A methionine on one strand of the target, a WYL domain-containing protein from Betaproteobacteria, lies where two helices of a 64-residue minibinder come to rest. The structures and outcomes described here are all computed, and none comes from a laboratory measurement.

Target sequence: MQVIKEAIKNKQTLMICYKGLPRIIEAHVYGANSAGQEFVRGYQIGGASCTDEVGWKLLDVRKIQAVTIIPDQHFAKPRQGYVRNDPAITTVYAQV

Starting binder: RSEEEEFEAIAEEIYEILQLNGRRAYREYKRLQRRFGAEKVLASFIRMTEEQAEWLARYRRRNQ

Folding the sequences together gives this model.
């Protein structure tokens, strides 16, 4: 997903429609598991979630319905709790 | 009432919901869905996402 790779490269914040819900996400890793299924590890800073949990999410790329870069919004540093070597993402296409 | 006016109303409400987080944002989004219908809200959000730069510019001018 080229737009997600660009956002990770430039630390730009994403507006995402994921599983029908509006979200604002700081994508930190985009890649695949050993089965070739693609995921995004990101930190949700706004929008809807079915859980009480705010922050780190693992998004299945097949369930992203729309995504765009928010033009004037960047994050300077990886969010607290960012873990490289995410076991869910064994082949990394882009990372912060 | 035009489809464009309805889109703008829905998109503005979605943008306000995006400034909330978690379950509160979820509850407000469900209220919006009950008001306009889930399919129309989803379609409006997808369109808003695809037209985000132009939409955001219009929103900011209205809310100065």
């Amino acid at each position: 997903m080229q737009v997600i790779k660009e956002a990770i490269k430039n630390k730009q914040t994403l507006m995402i429609c994921y599983k029908g819900l509006p979200r604002i996400i700081e994508a930190h890793v985009y890649g695949a598991n050993s089965a070739g299924q693609e995921f995004v590890r990101g930190y949700q800073i706004g929008g809807a979630s079915c859980t009480d949990e705010v922050g780190w999410k693992l998004l299945d790329v097949r369930k992203i319905q729309a995504v765009t870069i928010i033009p004037d919004q960047h994050f300077a540093k990886p969010r607290q709790g960012y873990v490289r070597n995410d076991p869910a993402i064994t082949t990394v296409y882009a990372q912060v | 009432r035009s489809e464009e006016e309805e889109f703008e109303a829905i998109a503005e409400e979605i943008y306000e919901i995006l400034q909330l987080n978690g379950r509160r944002a979820y509850r407000e989004y469900k209220r919006l869905q009950r008001r306009f219908g889930a399919e129309k809200v989803l379609a409006s959000f997808i369109r808003m996402t695809e037209e985000q730069a132009e939409w955001l510019a219009r929103y900011r001018r209205r809310n100065q």

That methionine is Met15. The binder's first helix sets Leu18 against it and the target's Pro22, Arg23 and Ile24, while the third helix adds Phe45, Met48, Thr49 and Gln52. A binder loop, residues 20 to 22, hydrogen-bonds to the backbone of the target's Gly47 and Ser49, and the second helix lies along the same target loop. Each round alters the reference, the best design so far, which is initially the starting binder.

In round 1, the binder bearing Gly22→Asn/Phe45→Leu is predicted to engage the target more tightly than the reference does. Asn22 keeps the backbone hydrogen bond to the target's Gly47 but loses the one to Ser49. Leu45 gives up the target's Met15 and Ile16, keeps Cys17 and Pro22, and gains Leu21, a nonpolar partner suited to leucine. This round alone cannot divide the credit. Both substitutions enter the reference.

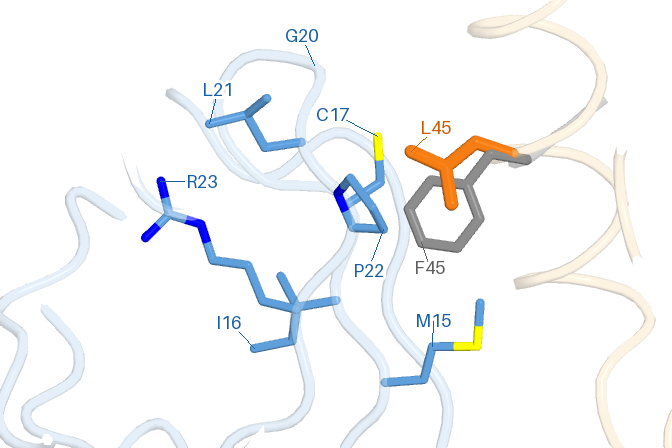
Phe45→Leu beside the target's Met15, Cys17, Leu21 and Pro22, with the old side chain gray, the new one orange and target residues blue. Each close-up shows one of several predicted models, with close polar atoms joined by dashes; the text counts only contacts that most of the models share.

In round 2, the binder bearing Ala25→Tyr/Leu45→Ala is expected to underperform the reference by a wide margin. Ala25 sat against the target's Gly47 and Ala48, and Leu45 covered Cys17, Leu21 and Pro22. The variant cannot be placed reliably, so its contacts are unknown. Crowding at 25, lost packing at 45, or both could be responsible.

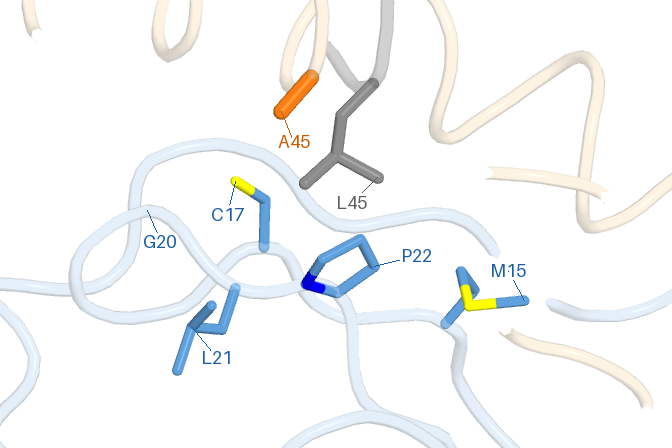
Leu45→Ala near the target's Cys17, Leu21 and Pro22.

Were the binder to take on Leu18→Ile/Thr49→Gln, as in round 3, the predicted result would be a large loss of binding. Ile18 loses the target's Arg23 and the backbone bond to Gly47, and the binder's Leu20 also lets go of Gly47. Gln49 hydrogen-bonds to the target's Met15 backbone and Thr68 but leaves Val67. New hydrogen bonds need not be a net gain, since polar groups must shed water to form them.

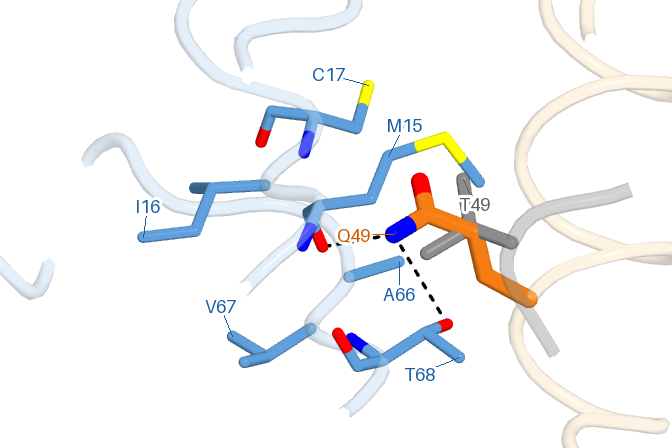
Thr49→Gln with the target's Met15, Ala66, Val67 and Thr68.

Round 4 brings Thr49→Trp/Ala53→Ile, and this binder is modelled as engaging the target far less tightly than the reference does. Thr49 fitted against the target's Met15 and the strand from Ala66 to Thr68, while Ala53 only grazed Pro71. No dependable arrangement emerges for the variant. Tryptophan may be too large for a threonine's place, though Ile53 could share the blame.

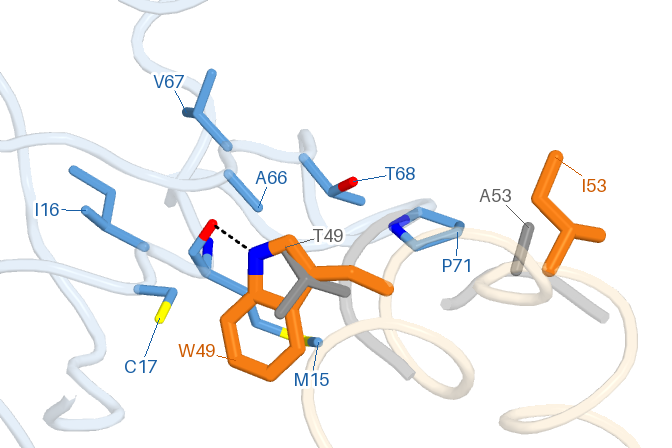
Thr49→Trp/Ala53→Ile facing the target's Met15, Ala66, Thr68 and Pro71.

The binder bearing Leu18→Ile alone, in round 5, is predicted to underperform the reference. Ile18 retains the target's Pro22, Ile24 and the Gly47 backbone bond, but loses Met15 and Arg23. Isoleucine branches closer to its backbone than leucine does, which probably limits its reach. The loss is milder than in round 3, suggesting that Gln49 added harm there.

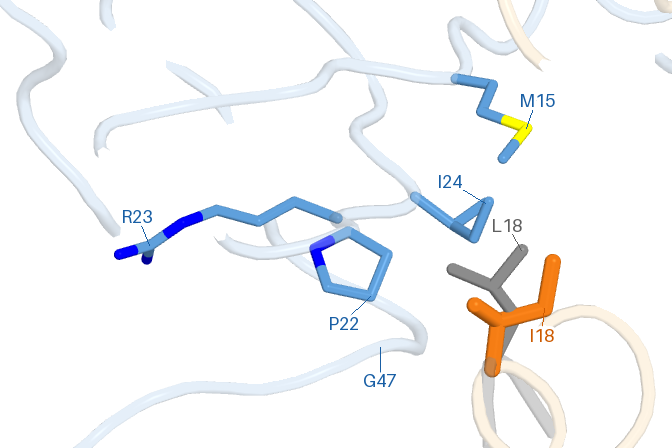
Leu18→Ile among the target's Met15, Pro22, Arg23, Ile24 and Gly47.

With Ala25→Lys, in round 6, the expected result is a large loss of binding. Alanine's methyl group rested on the target's Gly47 and Ala48, whereas the lysine variant finds no trustworthy placement. A long, charged side chain probably cannot fit where the helix runs so close to the target loop.

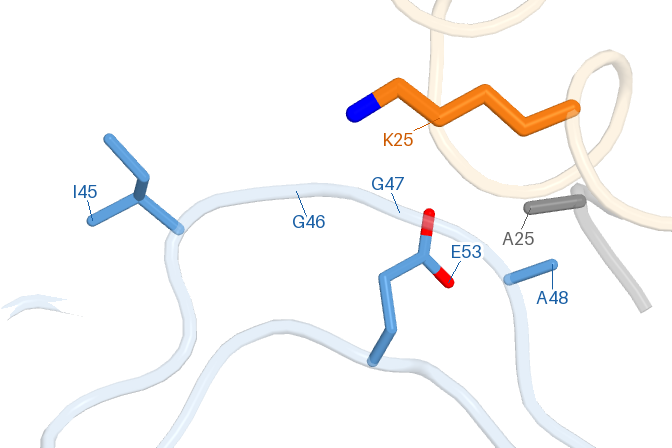
Ala25→Lys beside the target's Gly46, Gly47 and Ala48.

In round 7, the binder bearing Arg23→Lys is predicted to hold the target about as tightly as the reference does. Lysine reproduces arginine's packing and salt bridge with the target's Asp52, so either positive side chain seems adequate. The reference keeps arginine.

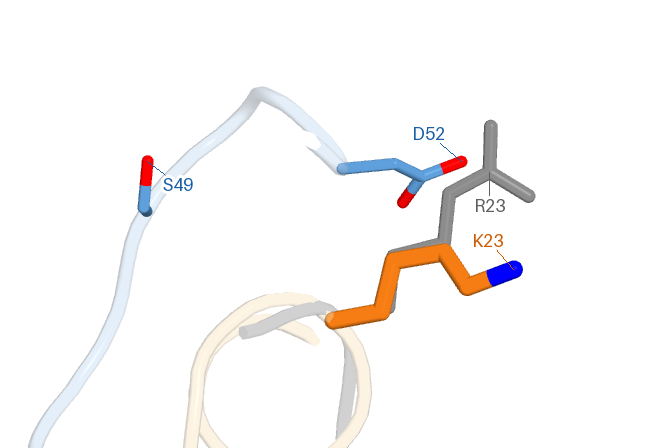
The binder's Arg23→Lys with the target's Ser49 and Asp52.

Round 8 makes the reversal Asn22→Gly, and this binder is expected to outperform the reference. Gly22 regains the backbone bond to the target's Ser49 alongside that to Gly47, and the binder's Asn21 again touches the target's Gly46. Lacking a side chain, glycine probably lets the loops meet more comfortably. The new reference differs from the start only by Leu45, which implies that leucine supplied the gain in round 1.

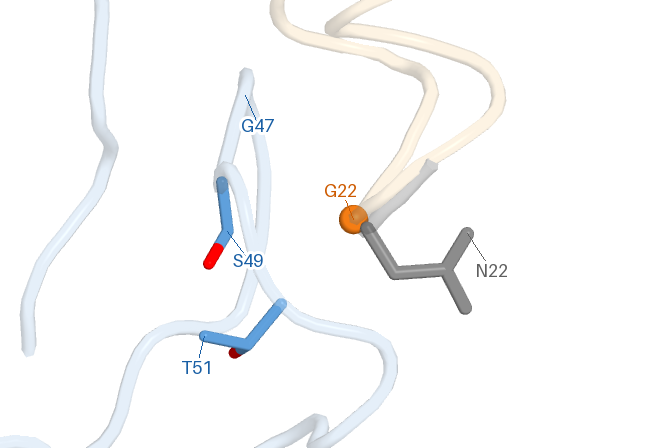
Asn22→Gly next to the target's Gly47, Ser49 and Thr51.

Were the binder to take on Gln52→Phe, in round 9, the computed result would be an improvement in binding. Glutamine touched the target's Met15 and Thr68; phenylalanine keeps these and extends to Ile70 and Pro71. Its ring plausibly covers this largely nonpolar patch better than an amide can. The binder's Tyr26, Ile46 and Leu56 also pick up the target's Ala48, Gln65 and Pro71, respectively. Phe52 joins the reference.

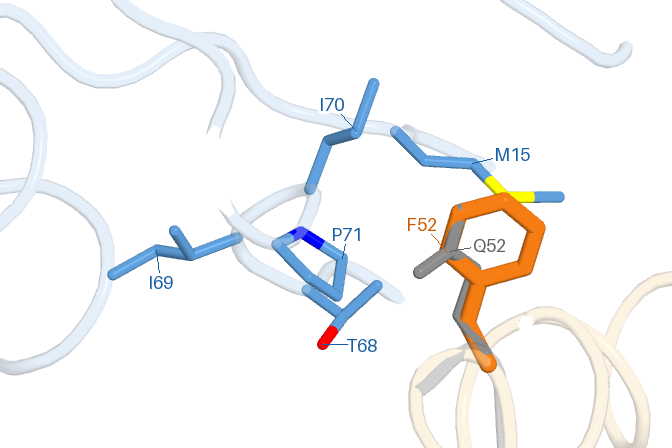
Gln52→Phe against the target's Met15, Thr68, Ile70 and Pro71.

In round 10, the binder bearing Gly22→Asn/Thr49→Met is predicted to engage the target less tightly than the reference does. Asn22 keeps its backbone bonds this time and adds one to the target's Glu53 backbone, while Met49 reaches onward to Ile16 and Cys17. Yet the binder's Tyr26, Leu45 and Ile46 lose the target's Ala48, Leu21 and Gln65. Local gains may be unsettling the wider fit. Asparagine has already been unfavorable here, so methionine's own effect remains unclear.

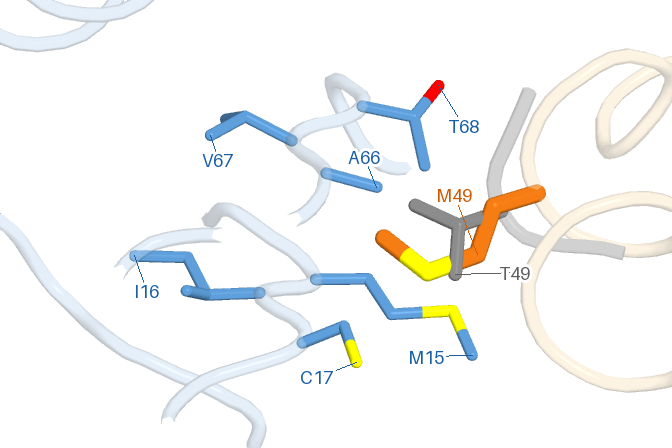
Thr49→Met with the target's Met15, Ile16, Cys17 and Ala66 to Thr68.

The binder bearing Leu18→Met/Met48→Arg, in round 11, is expected to fall far short of the reference. Both original residues touched the target's Met15, and neither replacement keeps a stable hold on anything in the target. The binder shifts, and despite some new contacts, its Leu20 and Ala25 leave the target's Gly47. Extra flexibility at 18 or charge beside Met15 could each contribute.

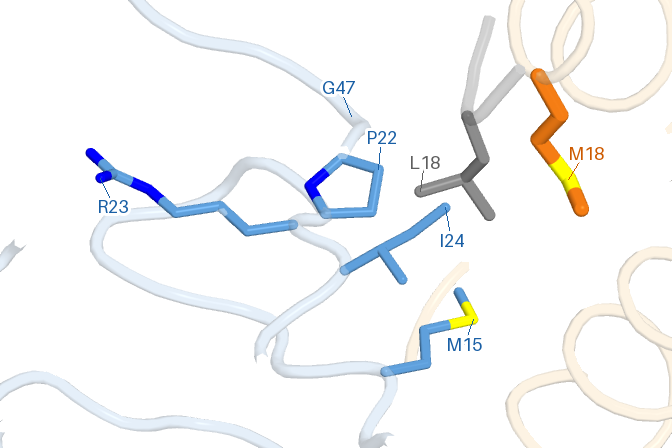
Leu18→Met near the target's Met15, Pro22, Arg23 and Ile24.

With Leu18→Tyr, in round 12, the predicted result is a loss of binding. Tyrosine meets the same target residues, Met15 and Pro22 to Ile24, but the backbone bond to Gly47 disappears. The binder's Met48 also leaves Met15, and Phe52 leaves the target's Thr68. The larger ring may prop the surfaces apart.

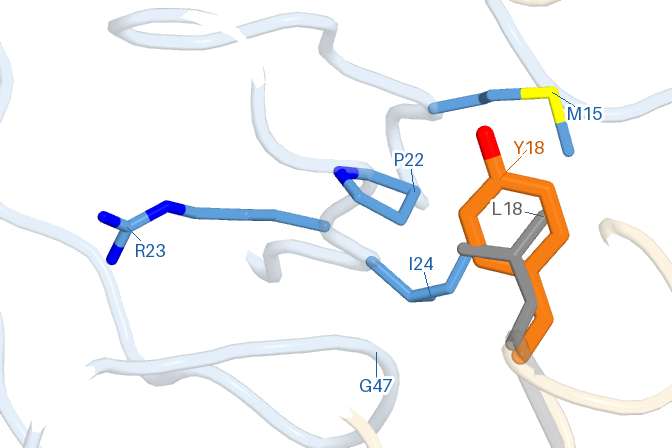
Leu18→Tyr among the target's Met15, Pro22, Arg23, Ile24 and Gly47.

In round 13, the binder bearing Ile14→Leu is modelled as gripping the target about as tightly as the reference does. Ile14 touched the target's Pro22, while Leu14 has no lasting contact, and the binder's Tyr29 gains packing on the target's Gly20. The lost contact appears minor or compensated. Ile14 stays.

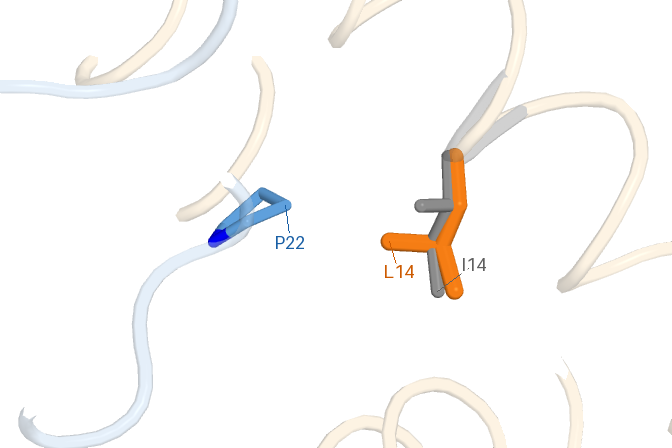
Ile14→Leu beside the target's Pro22.

Round 14 introduces Gly22→Leu, and this binder is predicted to underperform the reference severely. Glycine bonded to the backbone of the target's Gly47 and Ser49, and with leucine no convincing complex forms. Like asparagine, leucine may crowd this junction or resist a loop shape that glycine adopts easily.

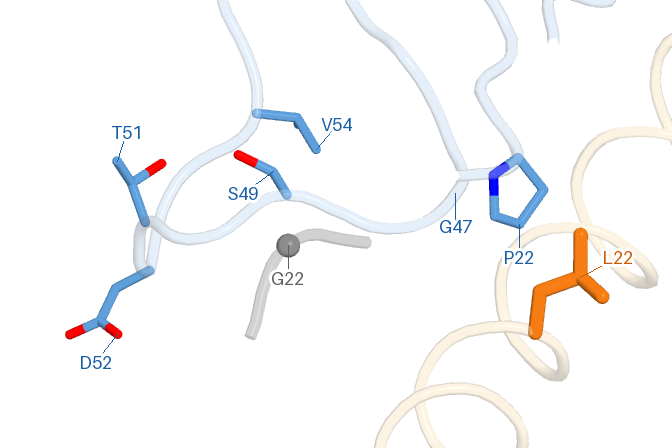
Gly22→Leu laid onto the earlier design's pose, near the target's Gly47, Ser49, Thr51 and Asp52.

Were the binder to take on Ala25→Val/Ala53→Met, in round 15, the expected result would be weaker binding. Val25 still meets the target's Gly47 and Ala48, and Met53 makes fuller contact with Pro71. However, the binder's Leu18 comes away from the target's Met15, Arg23 and Ile24. Added bulk at either position might displace it.

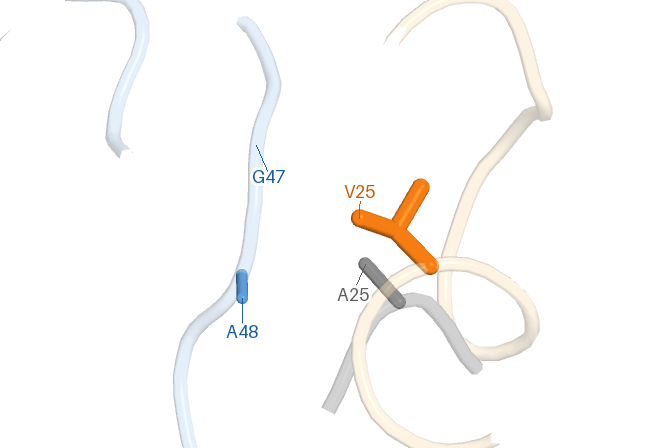
Ala25→Val against the target's Gly47 and Ala48.

In round 16, the binder bearing Ala25→Ile is predicted to engage the target less tightly than the reference does. Ile25 keeps the target's Gly47 and Ala48, but the binder's Leu18 again loses the target's Met15, Arg23 and Ile24, touching Gly47 instead. Seeing this without Met53 suggests that bulk at 25 is enough to lever Leu18 out of place.

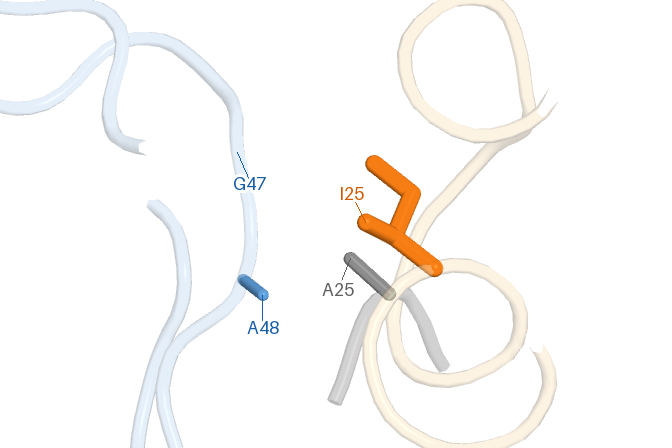
Ala25→Ile against the target's Gly47 and Ala48.

The binder bearing Leu45→Val, in round 17, is expected to perform much like the reference. Valine keeps the target's Cys17 and Pro22 but loses Leu21, while the binder's Leu42 and Ile46 gain the target's Gly20 and Cys17. Neighbors may make up for the shorter side chain, and the Leu21 contact seems dispensable. Leu45 is retained.

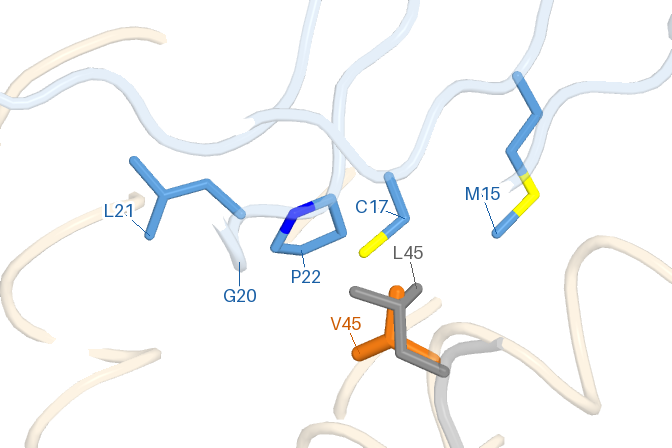
Leu45→Val with the target's Cys17, Leu21 and Pro22.

The best design overall is the one from round 9, carrying Phe45→Leu/Gln52→Phe. It is predicted to bind far better than the starting binder, with a confidently modelled interface.

Final binder: RSEEEEFEAIAEEIYEILQLNGRRAYREYKRLQRRFGAEKVLASLIRMTEEFAEWLARYRRRNQ

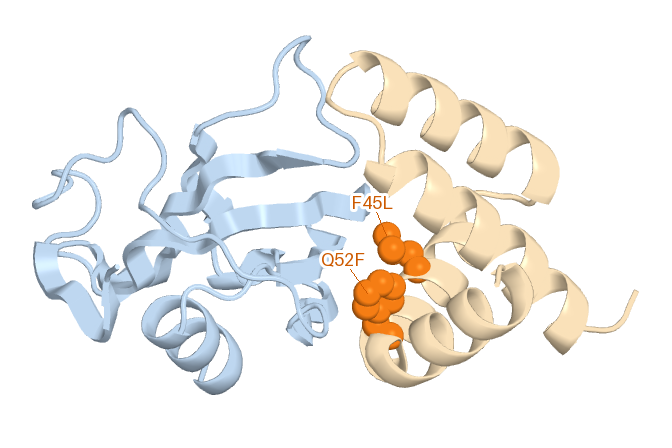
The whole final complex, with the target pale blue, the binder pale orange and the side chains that differ from the start as orange spheres.

For this target, the predictions favor well-fitted nonpolar packing around its Met15 and Pro22. That means leucine at binder position 18, a medium aliphatic residue such as leucine or valine at 45, and phenylalanine at 52 to reach the target's Ile70 and Pro71. Met48 and Thr49 are worth keeping, although their replacements appear only in pairs. Position 14 accepts isoleucine or leucine.

Along the target loop from Gly47 to Asp52, the predictions favor a close backbone approach: glycine at binder position 22, alanine at 25, and arginine or lysine at 23 to pair with the target's Asp52. They argue against larger residues at 22 or 25, against isoleucine or tyrosine at 18, and against gaining contacts in one place at the cost of seating the rest of the binder.